# Design review: a two-helix minibinder against a three-helix bundle dimerization domain

The target was a three-helix bundle dimerization domain-containing protein from Streptacidiphilus; the sequence used may be one domain of it. Nothing here was tested at the bench: the structures, and every effect on binding, are a model's predictions.

Target sequence: MPDESPHAAALDIPPDAPPEESPGEPPDEPPDESPDDGAVRDVTVRLETAYRDRCSPEQVSAAVSAAFEKFKDSRIRDFVPVLAERSARVALDGQARAGQRP

Starting design: SRKMRKIKRIINLIQSAIIALTIFTADIIANAGKESYEDIANDTRAFTRAAKRAIRKIRRLIKEIKAMP

Backbone model:
Amino acid sequence: MPDESPHAAALDIPPDAPPEESPGEPPDEPPDESPDDGAVRDVTVRLETAYRDRCSPEQVSAAVSAAFEKFKDSRIRDFVPVLAERSARVALDGQARAGQRP
Amino acid sequence: SRKMRKIKRIINLIQSAIIALTIFTADIIANAGKESYEDIANDTRAFTRAAKRAIRKIRRLIKEIKAMP
Repeated sequence: MPDESPHAAALDIPPDAPPEESPGEPPDEPPDESPDDGAVRDVTVRLETAYRDRCSPEQVSAAVSAAFEKFKDSRIRDFVPVLAERSARVALDGQARAGQRP
Repeated sequence: SRKMRKIKRIINLIQSAIIALTIFTADIIANAGKESYEDIANDTRAFTRAAKRAIRKIRRLIKEIKAMP
């Protein structure tokens, strides 16, 4: 076999990647990473059920996405799902009342 | 400082809860008579869960501050 002994892969054992020695500084708690993916799905399912006879699934999905987008920059991240669900409901109520938007 | 960053985080959590409560209350008032009691109750429970998460974060930050010199 050719002797291209290529295995520099083990070359850089970082010298034991010394742990950053910051025992007196616990990491700041991670910022509220929004679990929006799960929340968006949960809100969408609830609103699709509630508006099944009045709005299309596409209308529901769009209203939920717009509501979460409206709050994406806000500092109230723990509260975004409940506020977004209510915002989407208001929008869907308006769409249902307009019926077919002349 | 690290202590001040934690205090600022606490203030931000409190401010966020106040803002969120204001929006939530205003939305319920604006839609009074248009929503079922069950919807309002479910939304209130969801809001309460979010508030409990914020309170846990605040308590953790206070504990961390008390552990600092």

The starting design was a 69-residue minibinder with two helices joined by a loop. In the modelled complex, its helix 1 placed Ala17 and Ala20 against target Phe79, Ile19 and Ala20 against Ile76, and Ile23 and Phe24 against Leu83. Phe24 also met Val82 and Arg86. Helix 2 added Ala46 on Val82, and Phe47, Ala50 and Ala51 on Phe79.

Charged pairs surrounded this greasy center. Binder Glu35, in the loop, and Asp43, in helix 2, paired with target Arg86 and Arg89. Binder Arg53 paired with Asp78, Lys57 with Asp32 and Asp78, Arg5 with Asp28, and Arg9 and Arg60 with Glu29. The starting design was the first "current lead", and each candidate below was compared with the lead of its moment.

## 1. F24Y, E35Q and A51S

This candidate carried F24Y in helix 1, E35Q in the loop and A51S in helix 2. With the three mutations in place, binding was predicted to fall, so the current lead stayed. Phe24 had touched Val82, Leu83 and Arg86; Tyr24 kept only Arg86. Gln35 held a hydrogen bond to Arg86 but lost both salt bridges, probably because it carries no charge. Ser51 made only slight contact with Phe79, and Arg53 lost its pairing with Asp78. The three effects could not be separated.

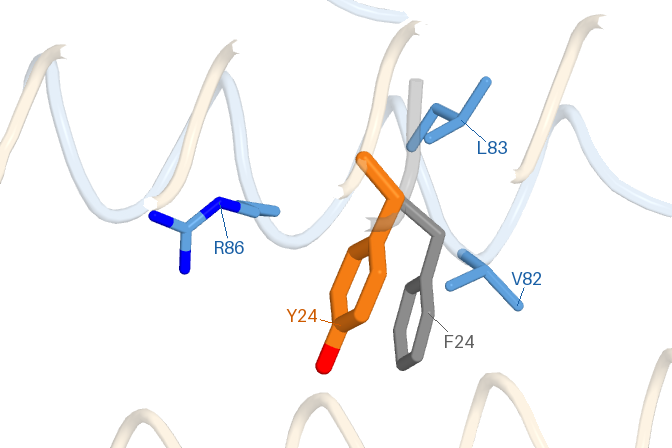
F24Y beside target Val82, Leu83 and Arg86, with the old side chain in gray, the new one in orange and the target's residues in blue. Only one of the repeated predictions is pictured each time, with dashes for its possible hydrogen bonds; the text goes by what most predictions agree on, which may be fewer bonds.

## 2. R5I, K6V and S16M

All three mutations fell in helix 1: R5I, K6V and S16M. Once they were in the sequence, affinity was predicted to be lower, and the lead was kept. Arg5 had paired with target Asp28, with Lys6 just grazing the same residue. Ser16 had bonded to the backbone of Arg75 and rested on Ile76. The model gave no trustworthy placement for the variant, so its new contacts are unknown. Replacing two basic residues near an aspartate with neutral ones may have contributed.

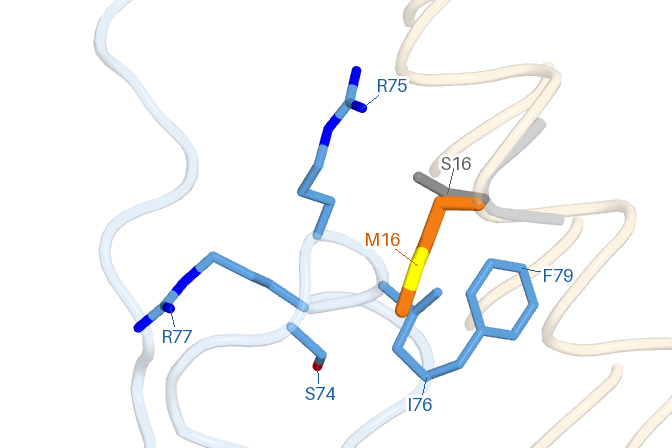
S16M, laid onto the earlier design's pose, near target Ser74, Arg75, Ile76, Arg77 and Phe79.

## 3. R2Q, F24M and D43R

This candidate combined R2Q and F24M in helix 1 with D43R in helix 2. One would have expected it, compared with the current lead, to bind the target more weakly, and it was set aside. Position 2 had no lasting target contact before or after. Met24 lost the contacts Phe24 had made. Asp43 had paired with Arg86 and Arg89, whereas Arg43 sat against Arg86 with matching charge, a likely source of repulsion. The binder also shifted, gaining Leu13 on Asp78 but losing Ala51 on Phe79 and the Arg53 pairing with Asp78.

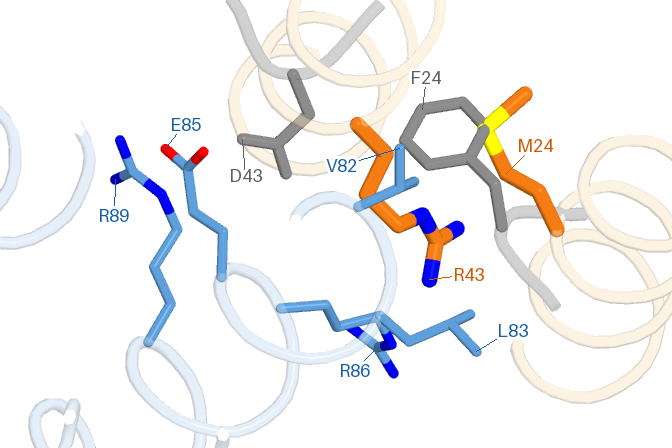
D43R and F24M near target Val82, Leu83, Glu85, Arg86 and Arg89.

## 4. F24Y, A50D and A51E

Here F24Y returned, joined by A50D and A51E in helix 2. With this set in place, binding was predicted to fall, leaving the lead unchanged. Tyr24 kept Leu83 and Arg86 but not Val82. Asp50 left Asp78 and lay against Phe79 and Val82, while Glu51 stayed on Phe79. As the pose moved, Ala46 lost Val82 and Phe47 lost Phe79. Two new acids beside nonpolar target side chains were probably a poor match, though no single mutation can be blamed.

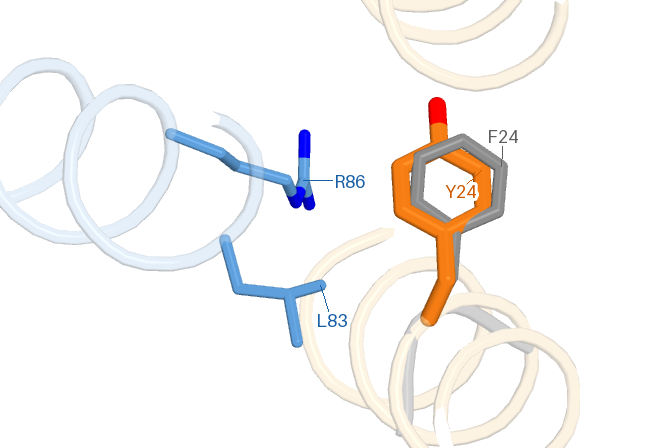
F24Y near target Leu83 and Arg86, with the old binder laid onto the new pose.

## 5. A50N

A50N was tried alone, in the middle of helix 2. Once it was in the sequence, affinity was predicted to be lower, and Ala50 was retained. Ala50 had rested on Asp78 and Phe79. Asn50 kept Phe79 and gained a side-chain hydrogen bond to the backbone of Asp78, but the salt bridge from binder Arg53 to Asp78 disappeared. The new bond apparently did not repay that loss; a larger, polar side chain may also suit this spot beside Phe79 less well than alanine.

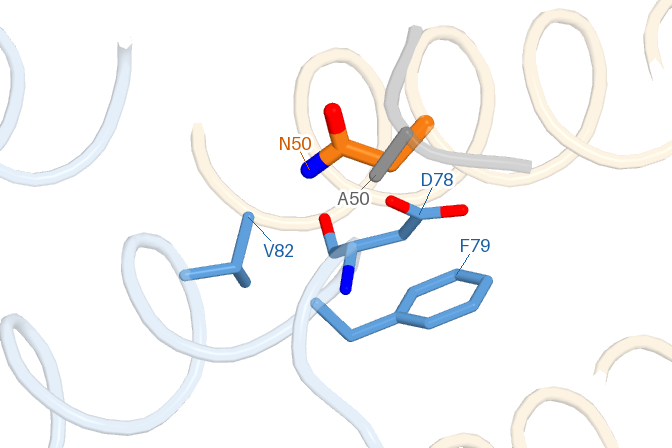
A50N near target Asp78, Phe79 and Val82.

## 6. I28F and E35P

This candidate paired I28F, near the end of helix 1, with E35P in the loop. One would have expected it to bind the target more weakly than the current lead, which therefore stood. Ile28 had only brushed Arg86, and Phe28 held no lasting contact. Pro35 could not replace the salt bridges of Glu35 to Arg86 and Arg89, presumably because it has no charge. The pose shifted too: Asp43 lost its pairing with Arg89, and binder Arg49 came close to target Arg46, which has the same charge.

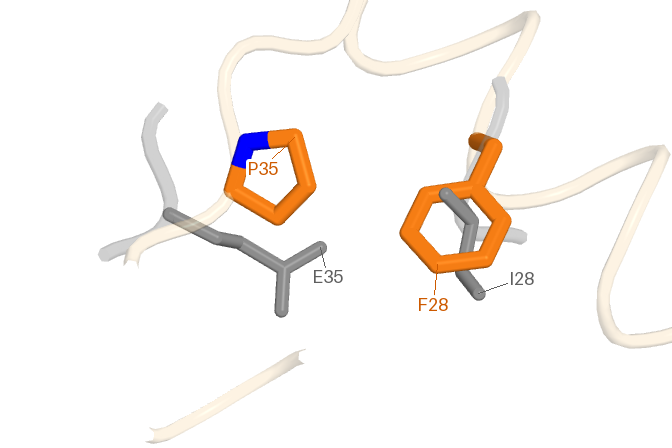
E35P and I28F, with the old binder laid onto the new pose and no target residue close enough to be drawn.

## 7. F24V, F47L and L61N

F24V in helix 1 was combined with F47L and L61N in helix 2. With these mutations in place, binding was predicted to fall, and none was carried forward. Phe24 had covered Val82, Leu83 and Arg86; Phe47 had met Phe79; and Leu61 had lain on Glu29. The variant's pose was too uncertain to read new contacts from. All three replacements were smaller, so lost nonpolar coverage is a plausible reason, but the candidate does not show which position mattered.

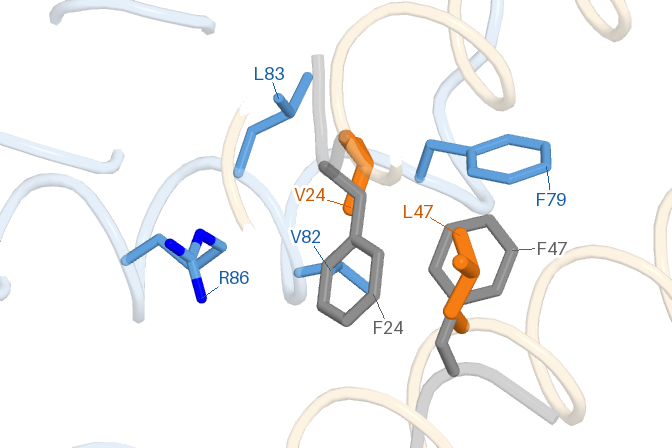
F24V and F47L near target Phe79, Val82, Leu83 and Arg86.

## 8. I28V and K57E

This candidate joined I28V in helix 1 to K57E in helix 2. Once both were in the sequence, affinity was predicted to be lower, and the lead did not change. Val28 grazed Arg86 much as Ile28 had. Lys57 had formed salt bridges with target Asp32 and Asp78, while Glu57 held no lasting contact, and the pose shifted. Glutamate's negative charge probably suited a place near two aspartates poorly, although I28V was not tested separately.

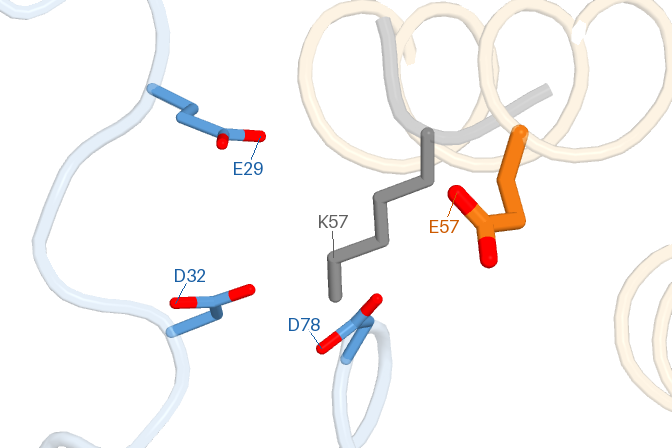
K57E near target Glu29, Asp32 and Asp78.

## 9. K57H

K57H changed the same helix 2 position by itself. One would have expected this variant to bind the target about as tightly as the current lead, so it was not adopted. His57, like Glu57, lost the pairings with Asp32 and Asp78. The binder settled differently, and Phe47 gained contact with Val82. That gain may have offset the loss; either way, the Lys57 salt bridges did not appear indispensable.

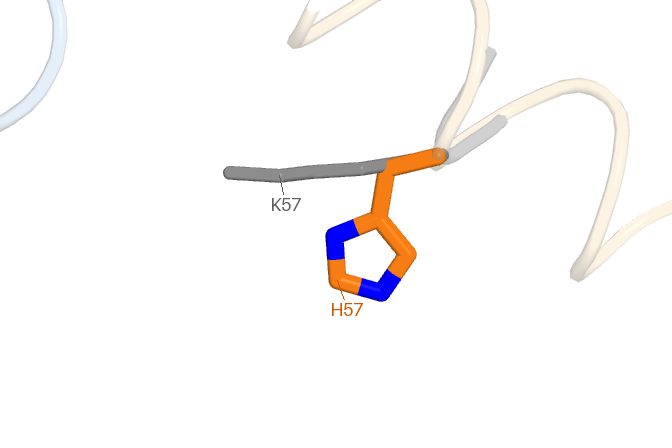
K57H, with the old binder laid onto the new pose and no target residue close enough to be drawn.

## 10. A20E

A20E was a single mutation at the center of helix 1. With it in place, binding was predicted to fall, and Ala20 was kept. Ala20 had touched Ile76 and Phe79. Glu20 still lay on Phe79 and formed a hydrogen bond to Ser74, but lost Ile76. The shifted pose also cost Ala17 its contact with Phe79, Ile23 its contact with Leu83 and Arg53 its pairing with Asp78. A charged side chain was probably ill suited to this largely nonpolar patch.

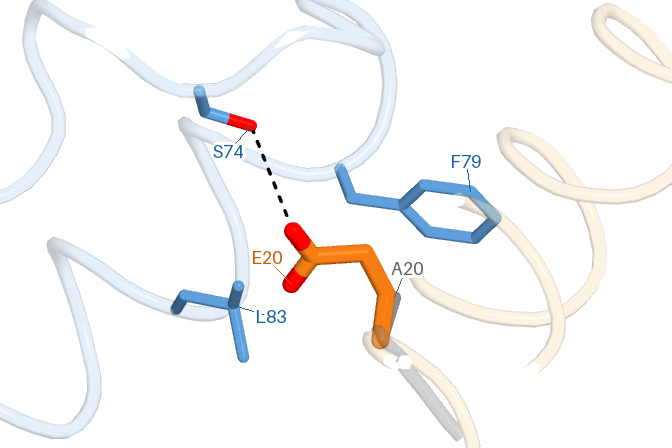
A20E near target Ser74, Phe79 and Leu83, with the old binder laid onto the new pose.

## 11. F47H, A50F and R60H

Three helix 2 positions changed together: F47H, A50F and R60H. Once they were in the sequence, affinity was predicted to be much lower, and the lead remained. Phe47 had met Phe79, Ala50 had touched Asp78 and Phe79, and Arg60 had paired with Glu29. No dependable pose emerged to show what replaced these contacts. Phe50 was much bulkier than alanine and may have crowded the interface, but the other two mutations could have contributed.

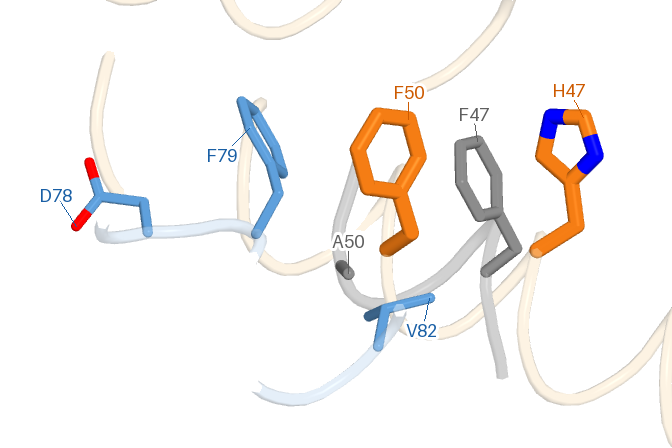
A50F and F47H near target Asp78, Phe79 and Val82.

## 12. A17P, I19K and F47G

A17P and I19K in helix 1 were combined with F47G in helix 2. One would have expected this candidate to bind the target far more weakly than the current lead, and it was dropped. Ala17 and Phe47 had both touched Phe79, and Ile19 had covered Ile76. The new placement could not be trusted. Proline commonly disrupts helices, so A17P may have disturbed helix 1, but the separate costs are unknown.

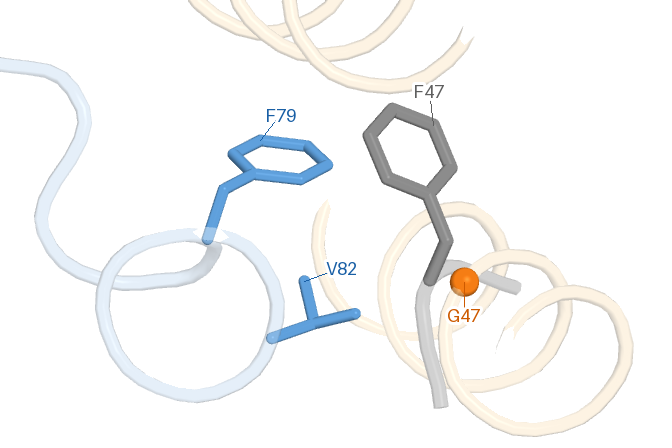
F47G, laid onto the earlier design's pose, near target Phe79 and Val82.

## 13. A20E and A50D

A20E came back, this time with A50D on the facing helix. With both in place, binding was predicted to fall sharply, and both alanines were kept. Ala20 had contacted Ile76 and Phe79, and Ala50 had contacted Asp78 and Phe79. The model offered no reliable view of the new arrangement. The drop was larger than for A20E alone, which suggests that a second acid near Phe79 added to the cost.

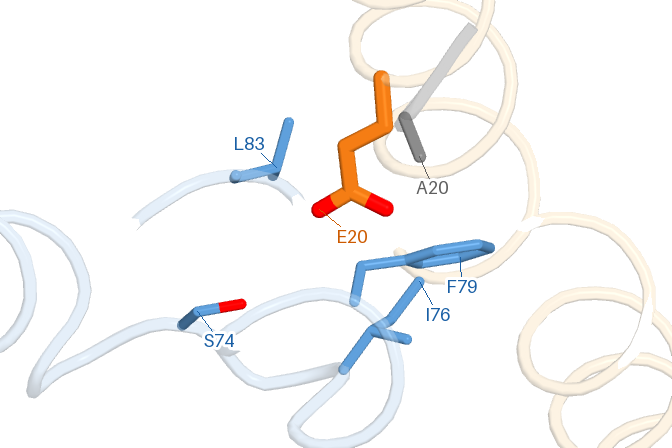
A20E near target Ser74, Ile76, Phe79 and Leu83.

## 14. S16A, D27S and A54V

This candidate held S16A and D27S in helix 1 and A54V in helix 2. Once all three were in the sequence, affinity was predicted to be higher, and the candidate became the current lead. Ala16 gave up Ser16's hydrogen bond to the Arg75 backbone but touched Arg75 and Ile76. Ser27 kept the backbone hydrogen bond to Arg86 and added one from its side chain. Val54 lay on Asp78 and Phe79, where Ala54 had made only light contact with Asp78; its larger nonpolar side chain probably helped. Ile23 also reached Phe71, and Phe47 reached Val82. The gain belongs to the set, not to any one member.

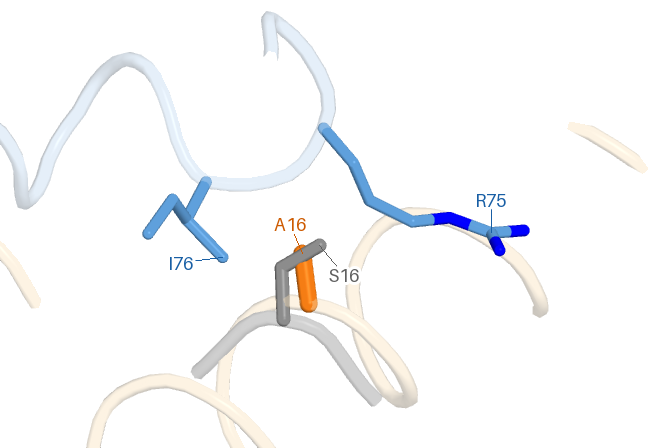
S16A near target Arg75 and Ile76.

## 15. I28K, N31H and E35I

Measured against the new lead, this candidate changed I28K and N31H in helix 1 and E35I in the loop. One would have expected it to bind the target far more weakly, so the lead held. Ile28 had brushed Arg86, Asn31 had rested on Val90, and Glu35 had paired with Arg86. No clear pose was available for the replacements. Adding a positive charge near Arg86 while removing a negative one was probably unfavorable, with the share due to N31H unresolved.

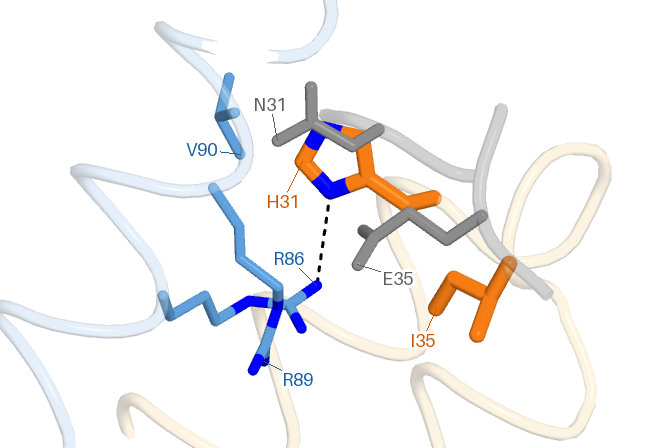
N31H and E35I near target Arg86, Arg89 and Val90.

## 16. K34R

K34R was a lone mutation in the loop. With it in place, binding was predicted to stay about level, and Lys34 was retained. Lys34 had sat near target Arg97, and Arg34 did the same. Because both binder side chains are positively charged, the swap left the same unfavorable pairing, which fits the lack of change.

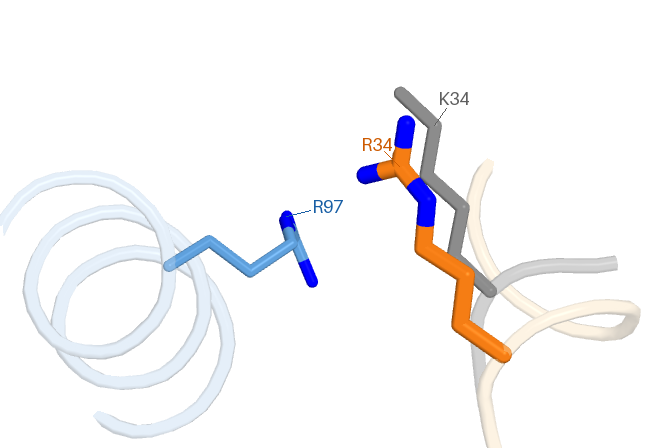
K34R near target Arg97.

## 17. F24L

F24L altered helix 1 on its own. Once it was in the sequence, affinity was predicted to be higher, and Leu24 was carried forward in a new lead. The contacts do not explain this. Phe24 had rested on Leu83 and Arg86, whereas Leu24 touched both only lightly. In the shifted pose, Leu13 gained Ile76, but Ala16 lost Arg75, Ile19 lost Ile76 and Ile23 lost Phe71.

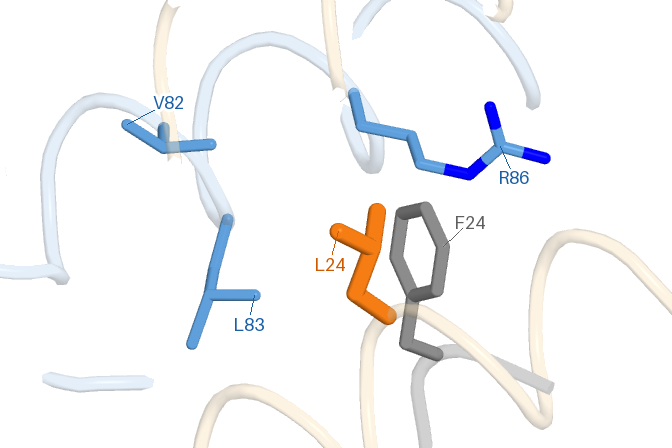
F24L near target Val82, Leu83 and Arg86.

## 18. I40V and T44I

I40V and T44I were both in helix 2. One would have expected this candidate to bind the target more tightly than the current lead, so both mutations were kept. Ile40 had made no lasting target contact, while Val40 lightly touched Arg86. Position 44 had none before or after. So little direct change leaves the improvement largely unexplained, and the two mutations were not separated.

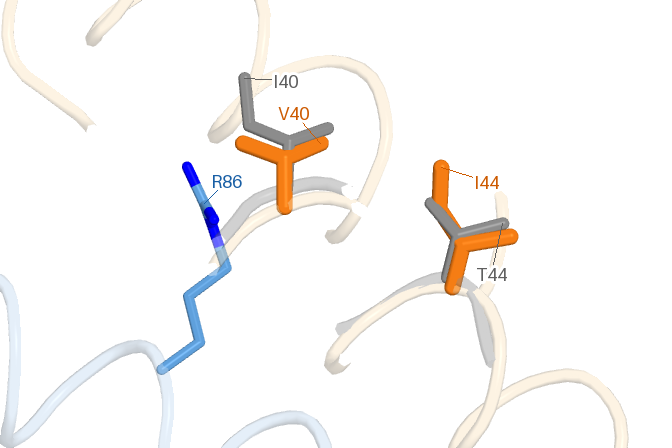
I40V and T44I near target Arg86.

## The final design

The last candidate was the overall best, predicted to bind far better than the starting design. It carried S16A, F24L, D27S, I40V, T44I and A54V.

Final design: SRKMRKIKRIINLIQAAIIALTILTASIIANAGKESYEDVANDIRAFTRAAKRVIRKIRRLIKEIKAMP

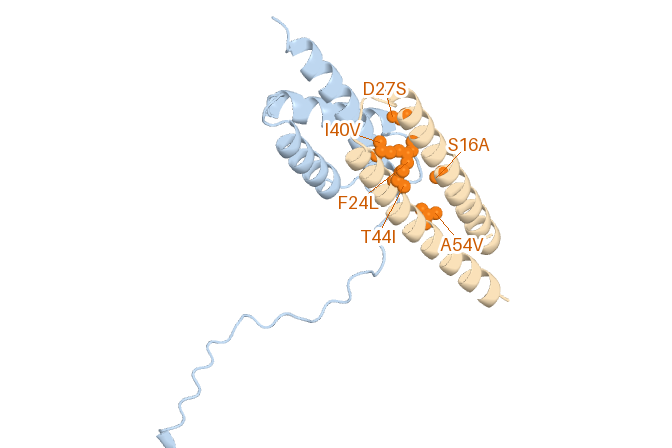
The whole final complex, with the target in pale blue, the binder in pale orange and the side chains that differ from the start as orange spheres.

## What this target wants from a binder

The predictions favored a compact nonpolar center around target Phe79, bordered by Ile76, Val82 and Leu83. In the final model, binder Ala17, Ala20, Phe47, Ala50, Ala51 and Val54 all met Phe79, with Leu13 and Ala16 on Ile76, Ala46 on Val82 and Ile23 on Leu83. Small side chains were favored at 20 and 50: A20E and A50N each lowered predicted binding alone. Position 24 favored leucine over phenylalanine, while tyrosine, methionine and valine appeared only in weaker combinations. Replacements for Phe47 also appeared only in losing sets, so the case for keeping it is suggestive.

Around that center, the predictions favored charges opposite to the target's. Asp43 and Glu35 faced Arg86, with Asp43 also reaching Arg89, and Arg53 faced Asp78. Every set that changed Glu35 or Asp43 was predicted to be weaker, though neither position was tested alone. Ser27 bonded to Arg86 within a winning set. Lys57 paired with Asp78, yet histidine there was predicted to do about as well, so that position looked more tolerant.

The predictions advised against acids at the Phe79 patch and against added positive charge near Arg86. They also advised against trusting contact counts alone: F24L and the I40V and T44I pair improved predicted binding without a clear gain at the interface.